# A nanobody interface with a Flavobacteriales HTH domain-containing protein

A helical arginine, paired with two binder aspartates, distinguished the site on this target, an HTH domain-containing protein from Flavobacteriales. All structures and binding effects were computed, and only experiments could confirm them.

Target sequence: MDIRIIIRIHNLVHIQQTGSPKSLAENLKLSERMVYHYLNYMKLEMNAPIVYNFKKQSYCYTEDAGFCFVRN

Starting nanobody: EVQLVESGGGTVQPGGSLRLSCEVSGTTVSRYNYGWDRQAPGKQRELVATISIEGTTDYADSVKGRFAISRDKDKNTVYLEMNNLKPEDTAVYYCDVWGTDGRYGDVVMSWGQGTQVTVSS

In silico complex, binder last:
């Protein structure tokens, strides 16, 4: 996992401007499958409450839970 | 929760054929993207074949023309047909799923425990 990509995804999720999974993949220069690997990692390992909002066509954080970096 | 159970692995001679099955539970097979990965001892896990939610297939160069991925809505199963098998195809094969839940927008990414394929004389 590249931490720089995680930070980029976080910033886009936070402002609700990721686009669709396909658009996000194009932006990051990754396959859609790799984007889901990053999102799943953030969800499960970083406890990020990420869901897709179909009207905004963006991943967003649910409620007040924030994204936290895991430190050693 | 989406669960995947692989089967159909075994030992075959070079040039032989196998069909791997991936039984899907917790959803219908047509709602997500699926793929097959493999990992040989001491090697990195590599993507072998994918089928998108729209039905578009893609393959690694090493297996193109020999392997075919498909899905069966009636059996809720993803298949990998493997023909003209070679010793370098020896690996544990994993079925995986990824996509966005259309109802709740949840991120779905999961894989099974794998099935062993061994190609030896």

Numbering ran sequentially along each chain, without an antibody scheme. The arginine, target R33, formed salt bridges with binder D37 and D96 and lay against binder L47, W98 and M109. The nanobody's CDR3 loop also covered target Y36 and reached the strand bearing target Y52. Each step mutated the parent sequence, meaning the best nanobody up to that point.

## The CDR3 base and CDR2

Step 1 combined D96H and V108F in CDR3, where D96 had paired with target R33 and V108 had grazed target Y36. With both in place, predicted binding was weaker than for the parent sequence. No reliable pose emerged. Loss of the negative charge may have contributed, but the mutations were not separated.

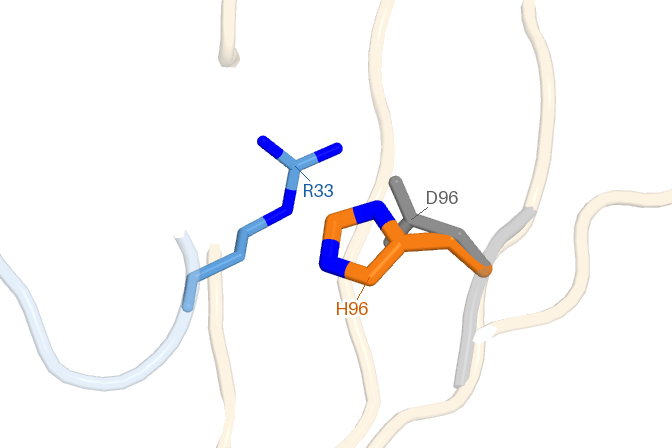
D96H overlaid on the parent pose beside target R33, with the old side chain gray, the new one orange and the target blue. Only one of the repeated predictions is pictured each time, with dashes for its possible hydrogen bonds; the discussion ignores those that don't recur across predictions.

Step 2 introduced I53K and E54D at CDR2 positions lacking steady target contact. Predicted engagement faded, and the variant could not be placed with confidence. The contacts offered no explanation.

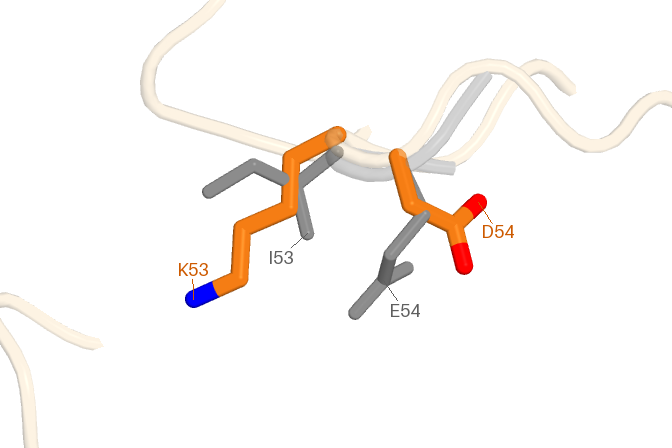
I53K and E54D overlaid on the parent pose.

## CDR3 along the target's aromatic residues

Step 3 made G102E at a glycine that brushed target F54. The variant was predicted to bind better and became the parent sequence. Glutamate made the same marginal contact, leaving the gain unexplained.

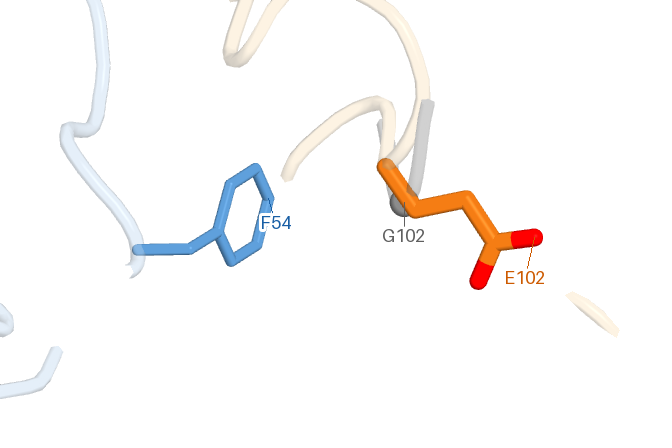
G102E beside target F54.

Step 4, W98Y, replaced a tryptophan lying against target R33 and Y36. With tyrosine in place, computed binding was far weaker, and the pose was uncertain. The smaller ring may have covered these residues less well in this sequence background.

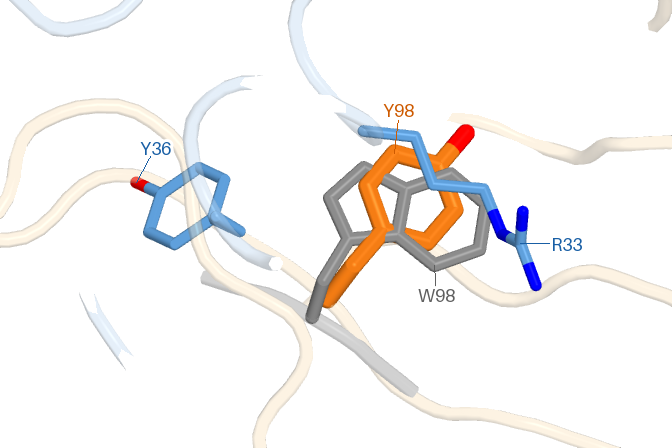
W98Y on the parent pose, with target R33 and Y36.

Step 5, G99S, altered a glycine at the edge of target Y36. Modelled engagement fell sharply, and no dependable pose was found. The loop may have needed glycine's small size or backbone freedom.

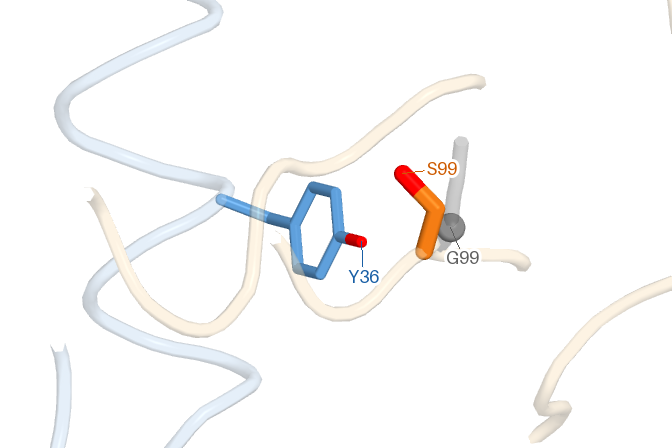
G99S on the parent pose, with target Y36.

Step 6 applied Y104H to a tyrosine that skimmed target V51. This variant was kept, with better predicted binding. Histidine lightly touched both target V51 and Y52, too small a difference to establish a cause.

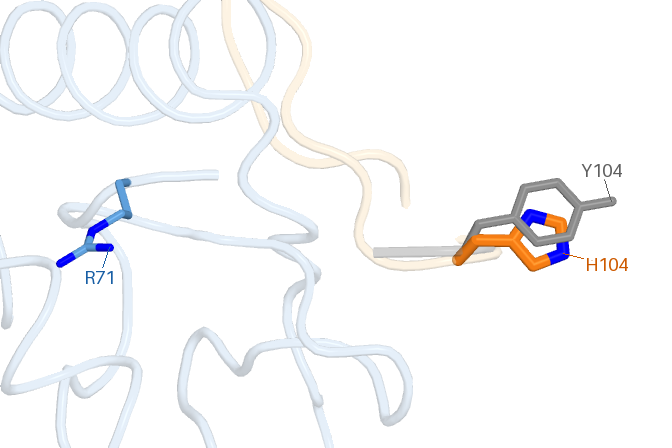
Y104H with target R71.

Step 7, E102G, restored glycine where glutamate had brushed target F54. With this reversion, expected binding was about the same, and the parent sequence retained E102. The faint contact persisted, and glutamate's earlier advantage was not evident alongside binder H104.

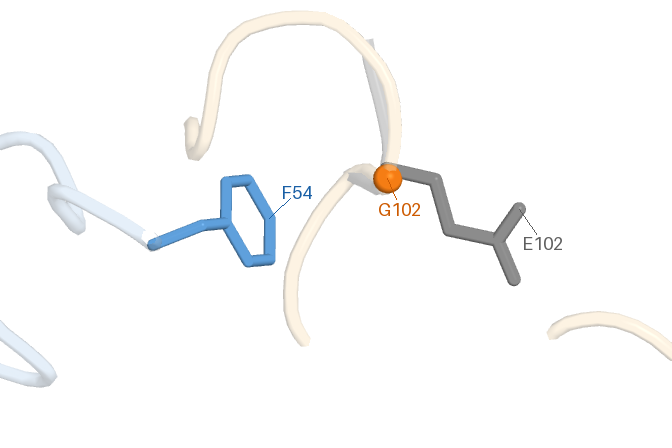
E102G beside target F54.

Step 8, E102D, shortened the same glutamate near target F54. Predicted engagement held steady, so E102 again stayed. Aspartate also only grazed that ring, suggesting that side-chain length mattered little here.

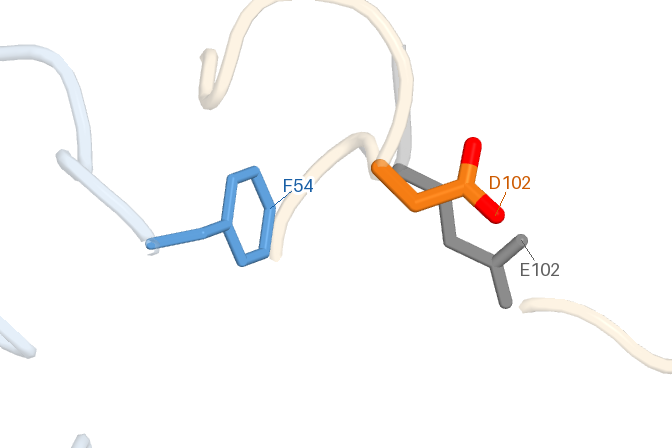
E102D beside target F54.

Step 9 paired G99M with T100P. G99 had skimmed target Y36, while T100 had hydrogen-bonded to target Y36 and Y59 and rested against target Y52. The variant was dropped, with far worse predicted binding and no reliable pose. Proline lacks threonine's hydroxyl and backbone NH, and methionine adds bulk, so either could have disrupted the loop.

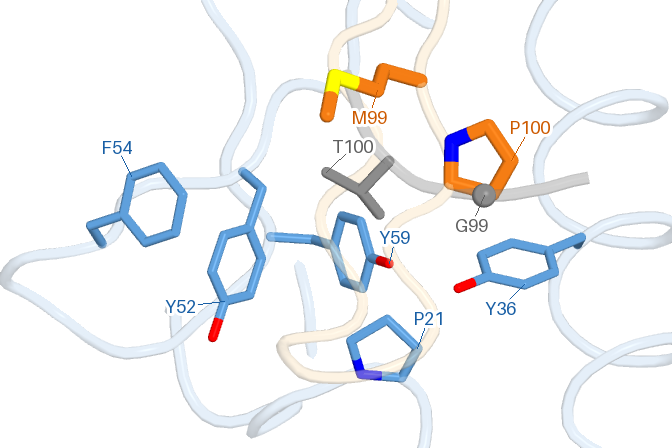
G99M and T100P with target P21, Y36, Y52, F54 and Y59.

Step 10, D101K, reversed the charge of a residue just reaching target F54. With lysine in place, computed binding was weaker than for the parent sequence. The light contact was unchanged and did not account for the loss, although added positive charge may have suited this basic site poorly.

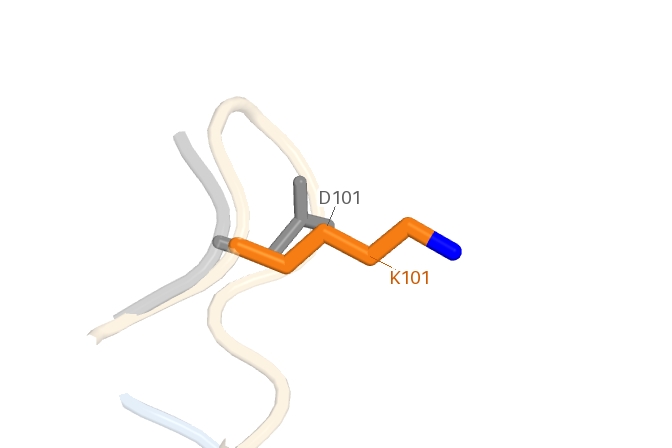
D101K in the nanobody.

Step 11 combined W98Y with E102P, where W98 had lain against target R33 and Y36 and E102 had brushed target F54. Predicted engagement strengthened, and both mutations were carried forward. Y98 and P102 kept their predecessors' partners. Proline may have stiffened the loop in a shape that accommodated tyrosine, but binder H104 had also arrived since step 4, so no single mutation could be credited.

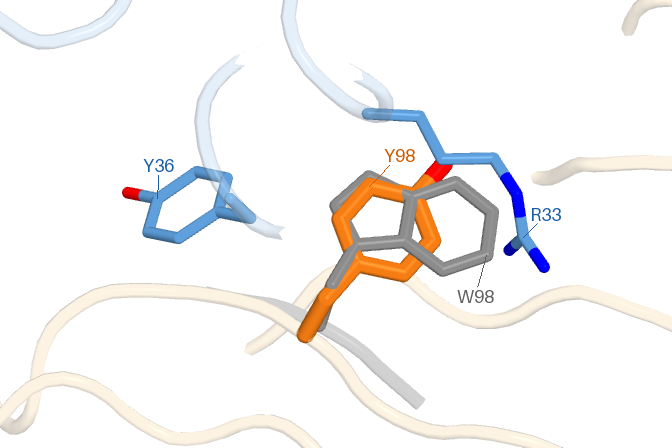
W98Y with target R33 and Y36.

## The helical face and the neighboring strand

Step 12 introduced T50Y in CDR2 and M109N in CDR3. T50 had grazed target R33, and M109 had nestled against target Y36, H37 and N40. Modelled to bind far worse, the variant was discarded. Its pose was unresolved, and either crowding by tyrosine or loss of methionine's nonpolar packing could have been responsible.

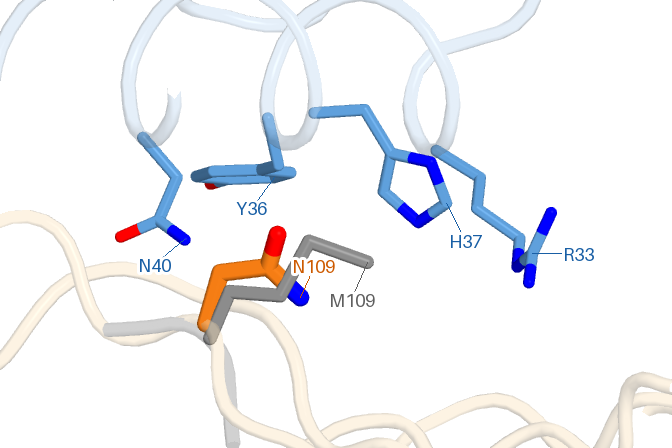
M109N with target R33, Y36, H37 and N40.

Step 13, D96M, replaced the CDR3 aspartate that formed a salt bridge with target R33. With methionine in place, predicted binding was far weaker, and no trustworthy pose emerged. This parent sequence appeared to depend on the charge pair.

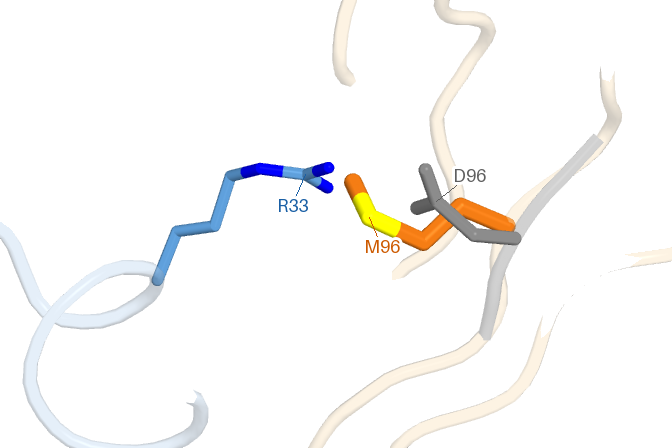
D96M on the parent pose, with target R33.

Step 14, H104F, changed the histidine that lightly touched target V51 and Y52. Computed engagement dropped steeply, and placement was uncertain. Histidine's polarity may have helped in this background, although such faint contacts did not explain so large a loss.

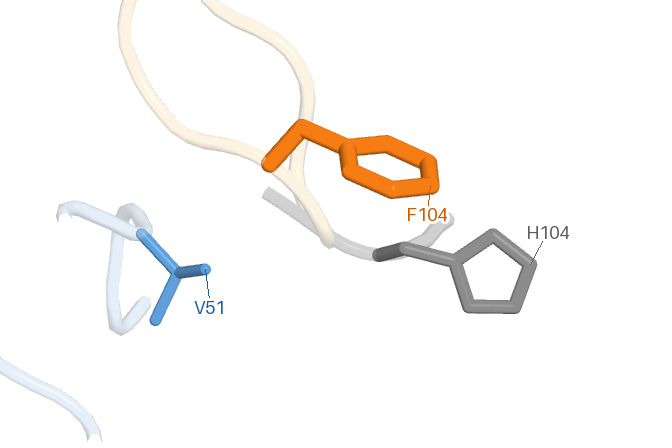
H104F on the parent pose, with target V51.

Step 15 joined R31Y in CDR1 with D106E in CDR3. R31 had lacked steady target contact, and D106 had only skimmed target V51. With better predicted binding, the variant became the parent sequence. Y31 found no steady partner, whereas E106 formed a salt bridge with target K43. Glutamate's longer reach plausibly helped, though neither mutation was tested alone.

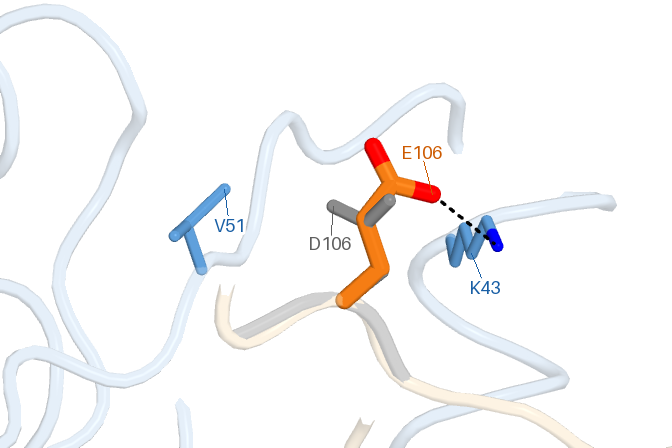
D106E with target K43 and V51.

Step 16, Y98F, removed the hydroxyl from the ring lying against target R33 and Y36. With phenylalanine in place, expected binding was weaker than for the parent sequence. The ring retained both partners, so the hydroxyl presumably contributed, although no hydrogen bond to the target had been identified for it.

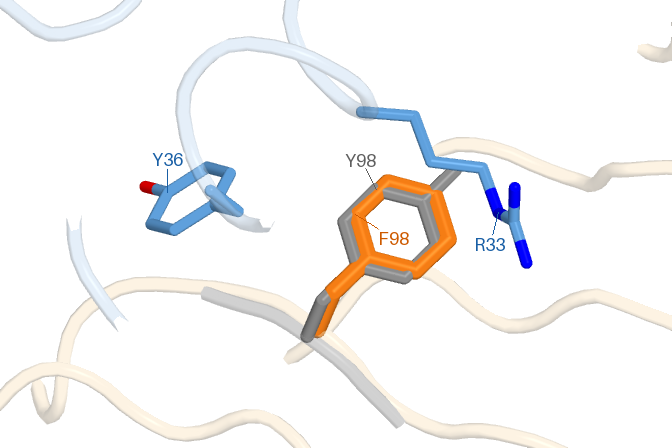
Y98F with target R33 and Y36.

Step 17 combined D96M and H104F, replacing the aspartate paired with target R33 and the histidine bordering target V51 and Y52. Predicted engagement remained about level, and the parent sequence was retained. M96 rested against target R33, and F104 grazed target V51. Each mutation had been very costly alone, so the newer salt bridge from binder E106 may have made the interface more tolerant, or the two may have compensated for each other.

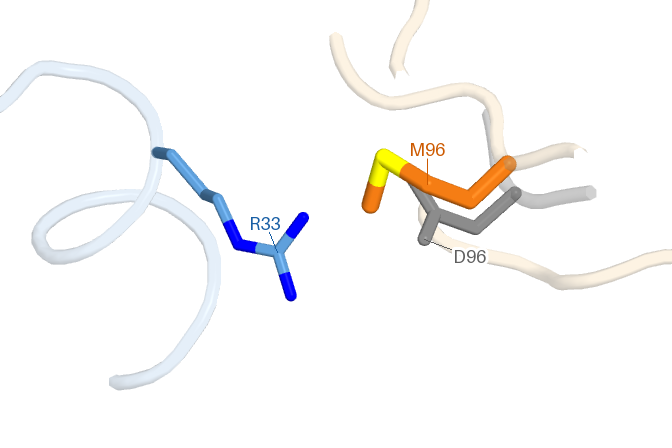
D96M with target R33.

Step 18 paired G99M with M109S, where G99 had brushed target Y36 and M109 had pressed against target Y36, H37 and N40. The variant was rejected, with far worse computed binding and no dependable pose. Added bulk at 99, lost packing at 109, or both could have explained this.

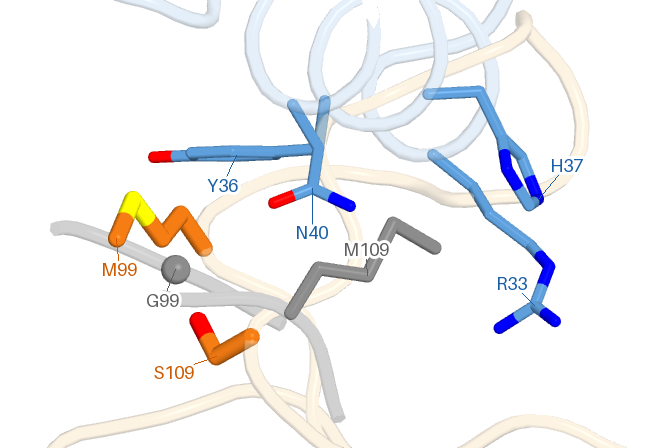
G99M and M109S on the parent pose, with target R33, Y36, H37 and N40.

## The interface as a whole

The best design came from step 15 and carried R31Y, W98Y, G102P, Y104H and D106E. Its predicted binding was far better than that of the starting nanobody, and its interface was modelled with moderate confidence.

Final nanobody: EVQLVESGGGTVQPGGSLRLSCEVSGTTVSYYNYGWDRQAPGKQRELVATISIEGTTDYADSVKGRFAISRDKDKNTVYLEMNNLKPEDTAVYYCDVYGTDPRHGEVVMSWGQGTQVTVSS

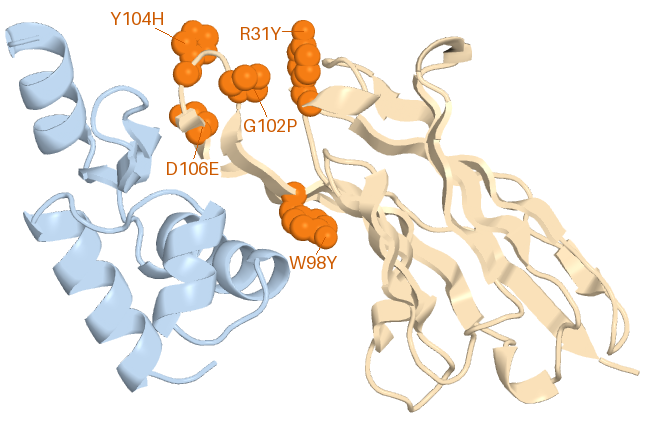
The final complex, with the target pale blue, the nanobody pale orange and side chains that differed from the start as orange spheres.

The predictions favored acidic side chains facing the target's basic residues: binder D37 and D96 at target R33, and binder E106 at target K43. Binder position 98 suited an aromatic ring against target R33 and Y36, with tyrosine preferred to phenylalanine, although tyrosine succeeded tryptophan only in the loop carrying P102 and H104. Binder T100 supplied hydrogen bonds to target Y36 and Y59, and binder G105 paired its backbone with that of target Y52. Hydrophobic side chains completed the interface, with binder L47 against target R33, binder V107 against target L39 and N40, binder M109 against target Y36, H37 and N40, and binder W111 against target H37.

Within the binder, the predictions disfavored replacing G99 or placing lysine at 101. Proline at 100 and short polar residues at 109 also accompanied large predicted losses, though only as parts of double mutations. Removing the charge at 96 and placing phenylalanine at 104 were tolerated only together, after R31Y and D106E, and brought no predicted gain.